Client: My target is a DUF3892 domain-containing protein from Paraburkholderia, possibly just one domain of it. The site spans strands, a helical stretch and neighboring loops.

The target sequence is: MEDRWADYLIYEARFDATQTRIIRLRLAIDNGIAVDESGEYLRQDVVSAIKSGSTFATVFQDPGTGDWTFGHQVFLAAVNGVEYVKIGESASEKDDLGDTPSF

My starting binder is this nanobody: QVQLQESGGGLVQAGGSLRLTCALSERISSFKALGWFRQPPGKEREFVASLLVALNSTHYTDSVKGRFTISRDNAENTLYLQMNSLKTEDTAVYYCAASRIPRGGILELYDYWGQGTQVTVSS

The two are predicted to dock like this:
């Protein structure tokens, strides 16, 4: 039985110049063998997938061992009527994926 | 019980086209991955194409990139494989497959399979 963190794993993110909005995400899946790269996706693809019931989490790769570790679950939150992609409690009007590496 | 049924196979000349159809007994949205695999004569079953349902993203084995297109029709509950510029090397039994978990091209990880449809490409 697989012990997965989420349906999709965000391992890198590209934000806009002001660091407030996700432009693109690099996602992977856990095949039970290795983290499998599934490509680059737009913010809207991820938002639509979350709304349809898919789960997302951030992950980090240890540069010394190559092992993957769980970061945070990802969810949608409204701030002043606008929907943002977040990993924690924040009233900021921005997307937030914490320390997820840029690309 | 989940059932997958392939159709559209047949005999075609090299350079020709075929479209394979896979009818699913459940809504496509109940799965998280769909795929096409093939078994050439005398060889093991191999990956052809996959589709991640929620992201609508596709992945192909190198030998079919640019020639084959995986797609779906949610309303008709159907997965397709459009095969263009067919080569004799594409001769195989083609299988559709599905999983309730996101999957790529590793066939052992798919849970539901069709019975296969024969594609024969003549020179």
């Amino acid at each position: 039985m697989e012990d997965r963190w989420a349906d999709y794993l965000i391992y890198e993110a590209r934000f806009d110049a002001t660091q407030t909005r996700i432009i693109r995400l690099r996602l992977a899946i856990d095949n039970g063998i290795a983290v499998d790269e599934s490509g680059e996706y737009l913010r809207q693809d991820v938002v639509s997938a979350i709304k349809s019931g898919s789960t997302f989490a951030t992950v980090f790769q240890d540069p010394g061992t190559g092992d993957w570790t769980f970061g945070h679950q990802v969810f949608l939150a409204a701030v002043n009527g606008v929907e943002y992609v977040k990993i924690g409690e924040s009233a900021s009007e921005k997307d937030d994926l914490g320390d997820t590496p840029s690309f | 019980q989940v059932q997958l049924q392939e159709s559209g196979g047949g005999l075609v000349q090299a350079g020709g086209s075929l479209r394979l159809t896979c009818a699913l007994s459940e809504r496509i949205s109940s799965f998280k991955a769909l795929g096409w695999f093939r078994q050439p004569p005398g060889k093991e079953r191999e990956f052809v194409a996959s589709l991640l349902v929620a992201l609508n993203s596709t992945h192909y084995t190198d030998s079919v990139k640019g020639r084959f297109t995986i797609s779906r029709d949610n309303a008709e509950n159907t997965l397709y494989l459009q095969m263009n510029s067919l080569k004799t090397e594409d001769t195989a039994v083609y299988y559709c497959a599905a999983s309730r978990i996101p999957r790529g091209g590793i066939l052992e990880l798919y849970d539901y399979w069709g019975q296969g449809t024969q594609v024969t490409v003549s020179s």

Consultant: All structures and mutation effects here are inferred by computation, not measured. Numbering is sequential along each chain, with no antibody scheme. We compare each mutant with the reference, the best design so far, beginning with your nanobody.

Client: How would binding shift if the binder took on L109F?

Consultant: It would likely weaken greatly. Leu109, in the binder's CDR3 loop, rests against the target's Asn31. With phenylalanine, no reliable binding arrangement emerges, perhaps because the rigid ring needs too much room.

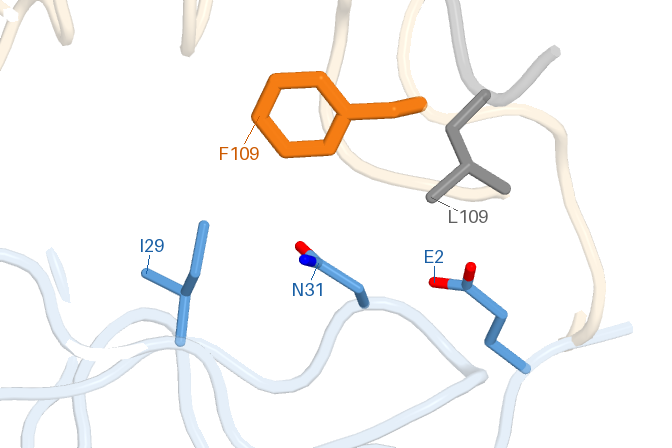
L109F is overlaid on the reference pose near target Glu2, Ile29 and Asn31, with the old side chain gray, the new one orange and target residues blue. In every panel, a dashed line is a polar contact in that particular model; the text counts only contacts that most of the models share.

Client: Where does the mutant with I101R and I106R stand against the reference?

Consultant: Far ahead in predicted binding, so it becomes the reference. In CDR3, Ile106 only grazes the target's Asn31, whereas Arg106 forms a salt bridge with its Asp36. Arg101 lies against target Arg4, as isoleucine does, despite the like charges. The salt bridge is a plausible reason, but the mutations are not separated.

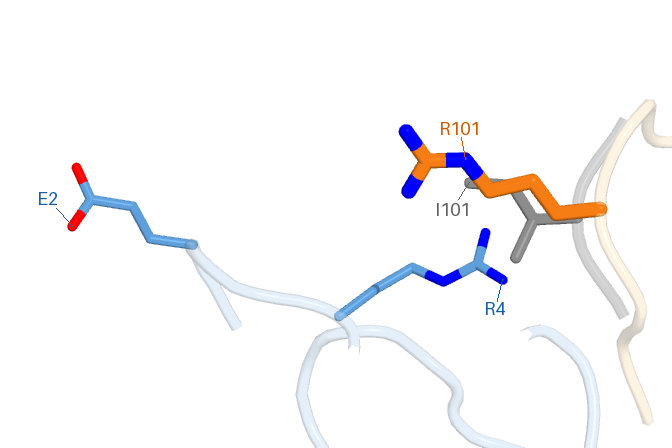
I101R is shown with target Glu2 and Arg4.

Client: I'm tempted to drop the mutant with R101T and R106S. Would I miss a better binder?

Consultant: No, drop it; predicted binding declines sharply, with no dependable docking. Threonine removes the like charge beside target Arg4, but serine is too short and uncharged to keep the bridge to Asp36. Any relief apparently fails to offset losing both arginines.

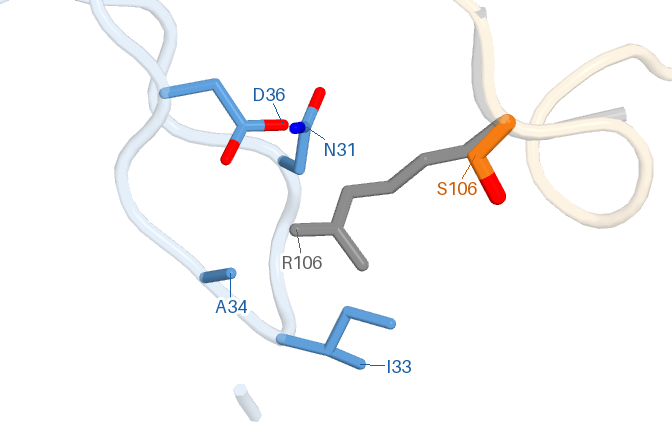
R106S is overlaid on the reference pose near target Asn31, Ile33, Ala34 and Asp36.

Client: Is the effect of L55M with R103N on affinity positive, negative or null?

Consultant: About null, as predicted, so the reference stays. Leu55, in CDR2, sits against the target's Tyr8, Leu27, Tyr41 and Asp45; flexible, hydrophobic methionine keeps these and adds Phe56. In CDR3, Arg103 hydrogen-bonds to the backbone of target Asn31, while asparagine merely brushes Ile29. Binder Leu109 also gains target Ile33. Gains and losses may cancel.

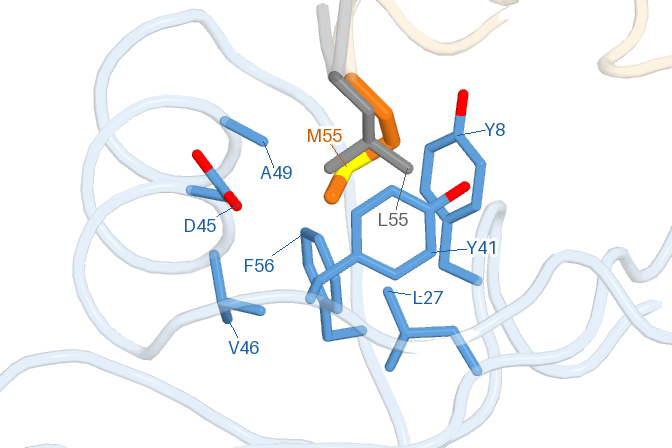
L55M is shown with target Tyr8, Leu27, Tyr41, Asp45 and Phe56.

Client: My colleague thinks the mutant with L55P and R106Q binds more poorly than the reference. Is that true?

Consultant: The prediction agrees, by a wide margin, and yields no convincing complex. Proline shortens the side chain facing target Tyr8 and Tyr41 and constrains the backbone, while neutral glutamine cannot form a salt bridge with Asp36. Either could be responsible.

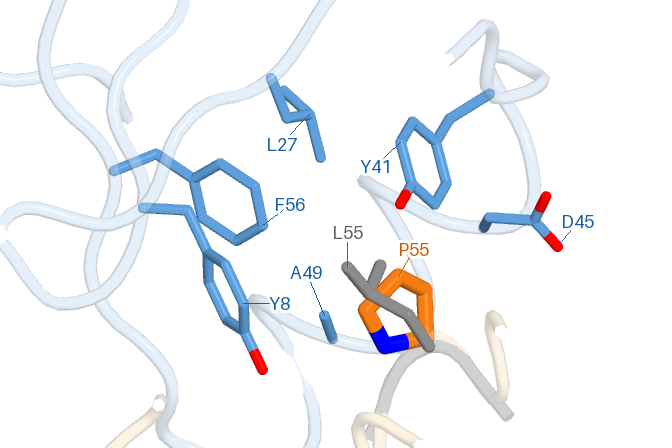
L55P is shown with target Tyr8, Leu27, Tyr41 and Asp45.

Client: What would A54N do to binding?

Consultant: It would probably weaken it. Ala54, in CDR2, touches Ala49 on the target's helix. Asparagine keeps that contact, reaches Ser52 and hydrogen-bonds to Ser54. These added contacts do not explain the decline.

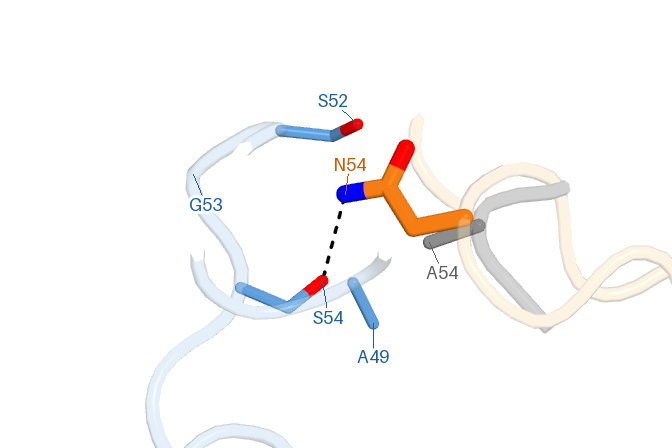
A54N is shown with target Ala49, Ser52, Gly53 and Ser54.

Client: Where does the mutant with L52V and P102A stand?

Consultant: Far behind the reference in the prediction, without a settled position on the target. Leu52 in CDR2 leans on target Ile29, and Pro102 in CDR3 on Asp7 and Tyr8. Both mutations remove hydrophobic surface, and losing proline may also loosen the loop.

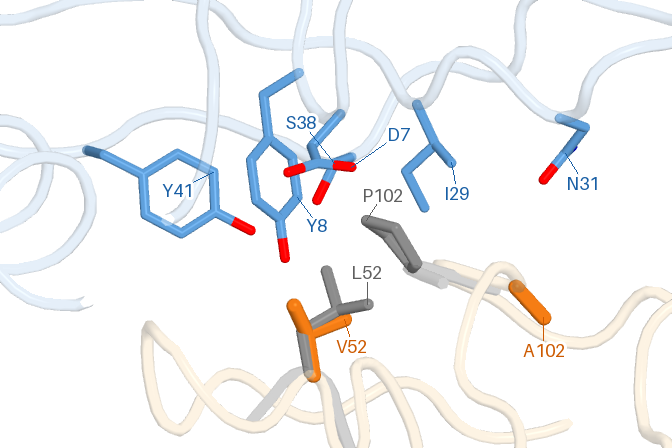
P102A and L52V are overlaid on the reference pose near target Asp7, Tyr8, Ile29 and Tyr41.

Client: Would dropping the mutant with A54N and R103T mean missing a better binder?

Consultant: Yes, keep it; it is predicted to bind better and becomes the reference. Asn54 again adds target Ser52 and Ser54 to its Ala49 contact. Thr103 gives up arginine's hydrogen bond to the Asn31 backbone and hardly reaches Ile29, but binder Arg101 takes over that bond, and Leu109 gains target Ile33. Since A54N alone fares worse, R103T appears to supply the benefit, at least in this pairing, perhaps by letting CDR3 settle differently.

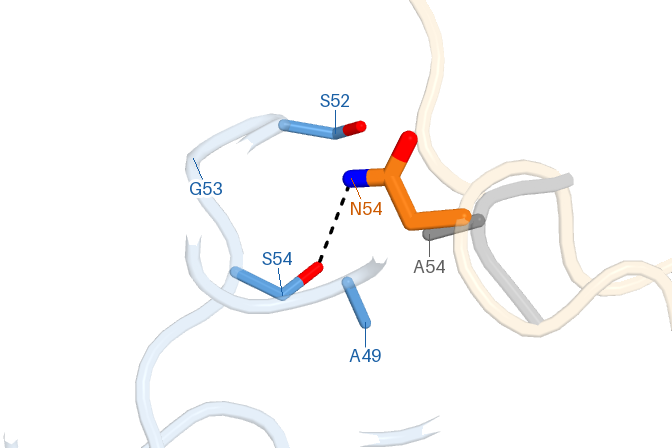
A54N is shown beside target Ala49, Ser52 and Ser54.

Client: Is the effect of N54V with S57N positive, negative or null?

Consultant: Strongly negative in the prediction, which finds no credible fit. Valine cannot make asparagine's side-chain hydrogen bond to target Ser54. Ser57, also in CDR2, touches and hydrogen-bonds to target Tyr41, and the larger asparagine may not fit that geometry. I cannot divide the blame.

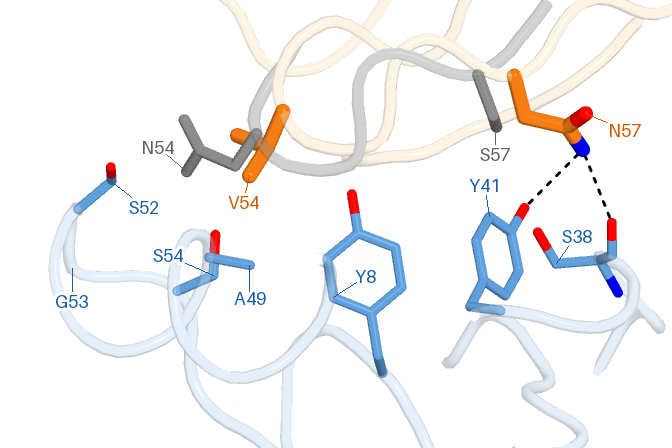
N54V and S57N are shown with target Tyr41, Ala49, Ser52 and Ser54.

Client: Is my colleague right that the L109Y mutant binds more poorly than the reference?

Consultant: Yes, it is predicted to bind far more poorly. Tyrosine touches the same target residues as leucine, Asn31 and Ile33, so the contacts offer no explanation. Taken with phenylalanine, it suggests that a ring is too bulky here.

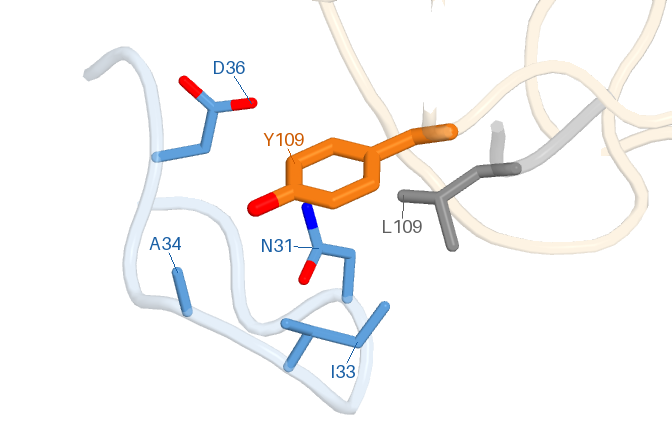
L109Y is shown with target Asn31, Ile33, Ala34 and Asp36.

Client: How would binding shift with L55F and L109W?

Consultant: It would likely weaken considerably. Phe55 keeps the target's Tyr8, Leu27 and Tyr41, exchanging Ala49 for Asp45 and Phe56. Trp109 leaves Asn31 and Ile33 for Arg4 and Asp30. Binder Lys32, in CDR1, stops packing against target Asp7, and Arg101 loses its bond to Asn31. This fits crowding at 109, although Phe55 may contribute.

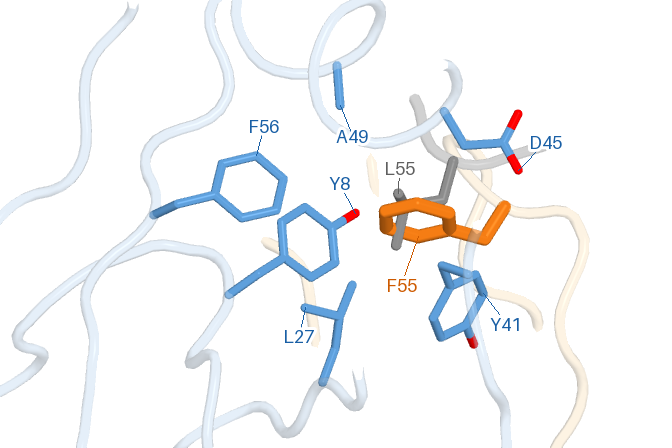
L55F is shown with target Tyr8, Leu27, Tyr41, Asp45 and Phe56.

Client: Where does the L109A mutant stand relative to the reference?

Consultant: Ahead in predicted binding, making it the new reference. Alanine keeps target Asn31 and gives up Ile33, while binder Arg106 now lies against Asp36 as well as pairing with its charge. A small side chain may let CDR3 nestle closer to this target loop, consistent with the aromatic results.

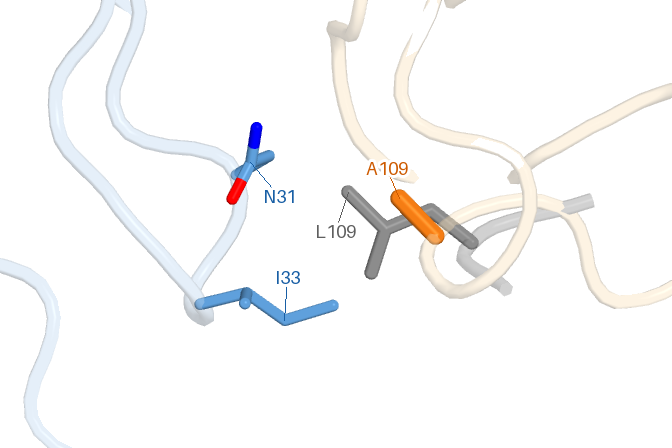
L109A is shown with target Asn31 and Ile33.

Client: I'm tempted to drop R106Y. Would I miss a better binder?

Consultant: No, predicted binding falls steeply. Arg106 contacts the target's Ala34 and Asp36; tyrosine contacts Ile33 and Ala34, losing the salt bridge. Binder His59 gains target Glu37, while binder Glu108 loses Ile33. This single mutation is the clearest evidence for arginine here, probably because of its pairing with Asp36.

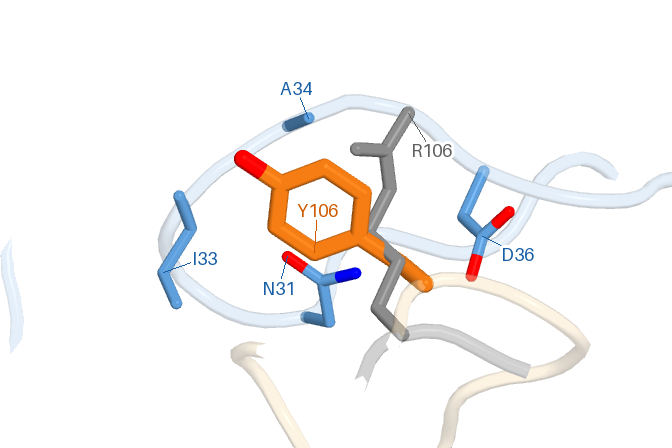
R106Y is shown with target Ile33, Ala34 and Asp36.

Client: Is the effect of N54H with G104R positive, negative or null?

Consultant: Positive, as predicted, and this mutant becomes the reference. His54 retains asparagine's contacts, adding target Gly53 and a hydrogen bond to the Ser54 backbone. In CDR3, Gly104 scarcely meets target Ile29; arginine lies against Ile29 and Glu37, bonds through its own backbone to Glu37, and bonds to the Ser38 backbone. Binder Thr103 and the Gly105 backbone also hydrogen-bond to Glu37.

In exchange, binder Leu55 trades target Leu27 for Val46, Ser57 loses its bond to Tyr41, and Arg106 packs less against Asp36 while keeping the salt bridge. The new hydrogen bonds may outweigh these losses, but neither mutation is isolated.

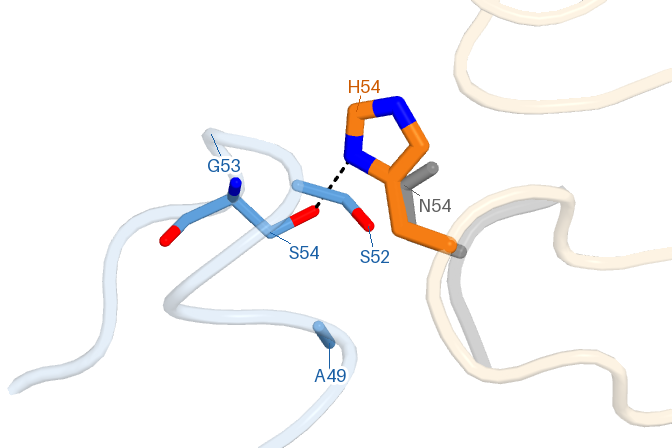
N54H is shown with target Ala49, Ser52, Gly53 and Ser54.

Client: My colleague expects the mutant with R101E and T103I to bind more poorly. Is that so?

Consultant: Yes, much more poorly by prediction. Arg101 now pairs with target Glu2 and touches Asn31; glutamate pairs with Arg4 instead. Isoleucine lacks Thr103's hydroxyl for bonding to Glu37 and makes no lasting contact. The backbones of binder Arg104 and Gly105 also release Glu37. Although binder Leu55 and Ser57 revert to their earlier contacts, that lost network probably matters more.

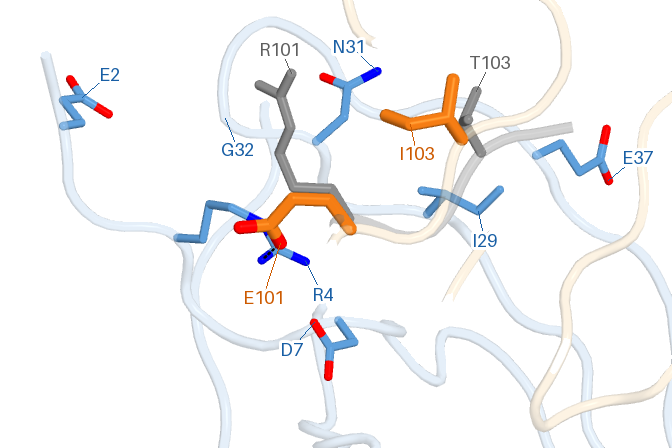
R101E and T103I are shown with target Glu2, Arg4, Asn31 and Glu37.

Client: How would binding respond to P102Y with R106K?

Consultant: It would likely weaken severely, with no trustworthy arrangement. Pro102 fits against the target's Asp7, Tyr8 and Ile29, where tyrosine may be too large. Arg106 touches Ile33, bridges to Asp36 and bonds through its backbone to Glu37. Lysine keeps the charge but is shorter; this pair cannot tell us whether it would suffice alone.

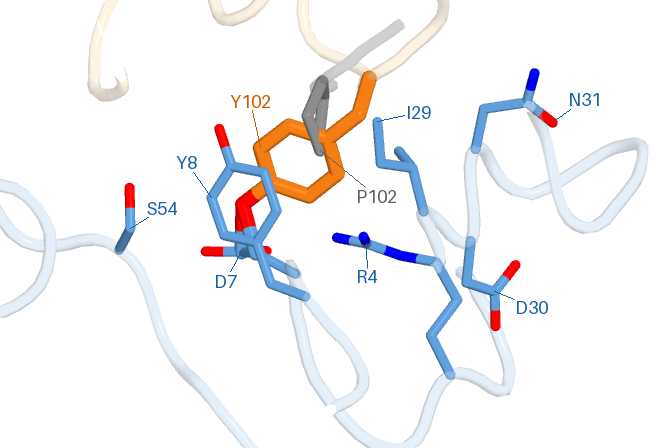
P102Y is shown with target Asp7, Tyr8 and Ile29.

Client: Where does the mutant with L52W and R101S stand?

Consultant: Far behind the reference in predicted binding. Leu52 contacts target Ile29 and Tyr41; tryptophan swaps Tyr41 for Tyr8. Ser101 loses Glu2 and Asn31, only skimming Arg4. Binder Arg106 picks up Asn31 and Ser57 bonds to Tyr41 again, but Thr103 and Arg104 lose their Glu37 bonds, and Leu55 loses Val46. Either the bulky ring or the missing charge could shift the loops.

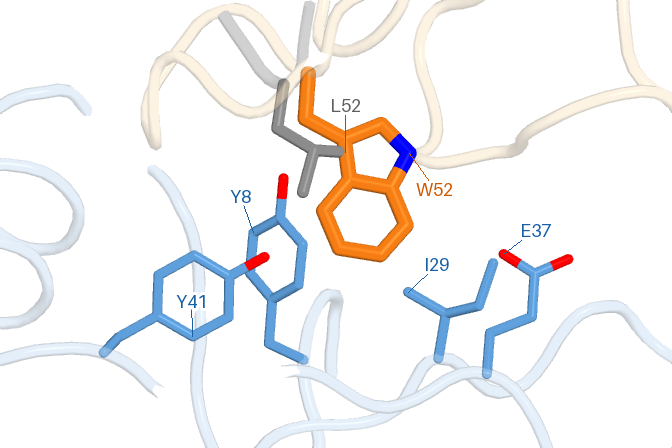
L52W is shown with target Tyr8, Ile29, Glu37 and Tyr41.

Client: Would I miss a better binder by dropping the mutant with L52Y and R106I?

Consultant: No, its predicted binding is far weaker. Tyr52 keeps only target Ile29, and Ile106 keeps only Ile33, without Asp36 or Glu37. Binder Thr103 and Arg104 again lose their Glu37 bonds, and Leu55 loses Val46. Recovered bonds from binder Ser57 to Tyr41 and Arg101 to Asn31 apparently cannot compensate.

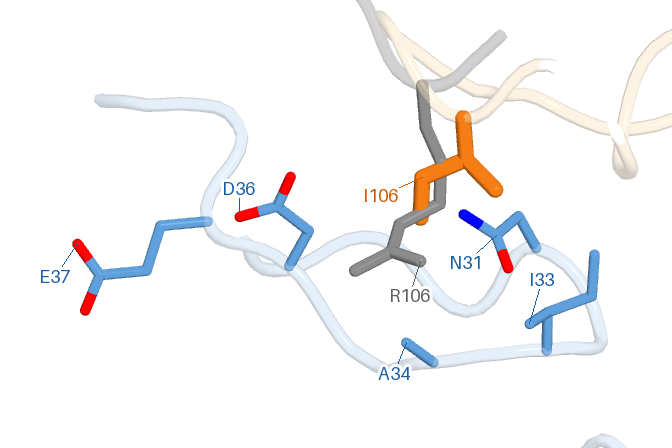
R106I is shown with target Ile33, Asp36 and Glu37.

Client: Is the effect of L52V with L55A positive, negative or null?

Consultant: Heavily negative in the prediction, with no clear binding mode. Leu52 covers target Ile29 and Tyr41, and Leu55 covers Tyr8, Tyr41, Asp45, Val46 and Ala49. Shortening both probably leaves this largely hydrophobic surface underfilled.

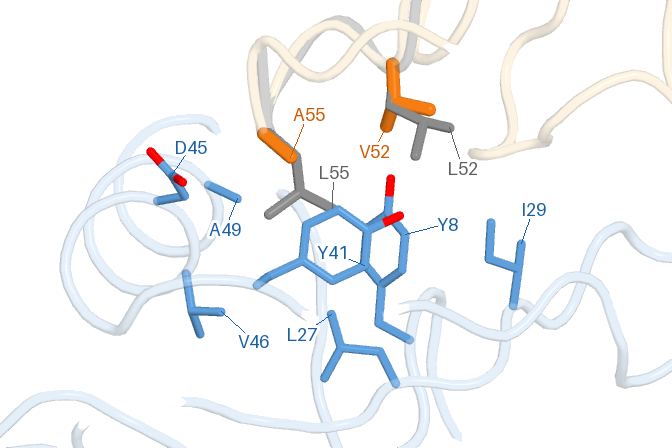
L55A and L52V are overlaid on the reference pose near target Tyr8, Ile29, Tyr41, Val46 and Ala49.

Client: Which design is best overall?

Consultant: The one carrying A54H, I101R, R103T, G104R, I106R and L109A relative to the start. Its predicted binding is far better, and its interface is modelled with confidence.

Its sequence is: QVQLQESGGGLVQAGGSLRLTCALSERISSFKALGWFRQPPGKEREFVASLLVHLNSTHYTDSVKGRFTISRDNAENTLYLQMNSLKTEDTAVYYCAASRRPTRGRLEAYDYWGQGTQVTVSS

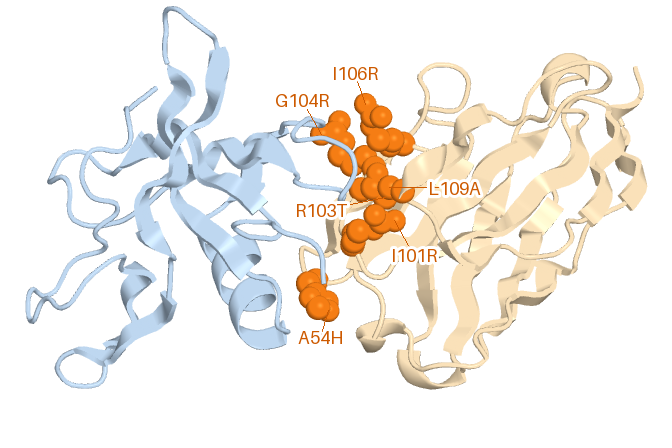
The final complex is shown with the target pale blue, the binder pale orange and side chains differing from the start as orange spheres.

Client: What does this target want from a binder?

Consultant: The predictions favor medium-sized hydrophobic side chains over the target's Tyr8, Ile29 and Tyr41, supplied by binder Leu52, Leu55 and Pro102. Methionine at 55 appears tolerated, in one paired mutant. At the edge, binder His54 offers hydrogen bonds to target Ser54, and Ser57 rests on Tyr41.

Toward the target's acidic loops, they favor positive charge and hydrogen-bond donors. Binder Arg106 pairs with Asp36, Arg101 with Glu2 and Lys32 with Asp7, while Thr103 and the backbone of residues 104 to 106 hold Glu37. Beside target Asn31, they favor a small residue, alanine, at binder position 109.

The clearest things to avoid are aromatic rings at 109 and giving up Arg106. The predictions also disfavor resizing Leu52 or Pro102, shrinking Leu55 and disturbing the bonds to Glu37, though that evidence comes from paired mutations.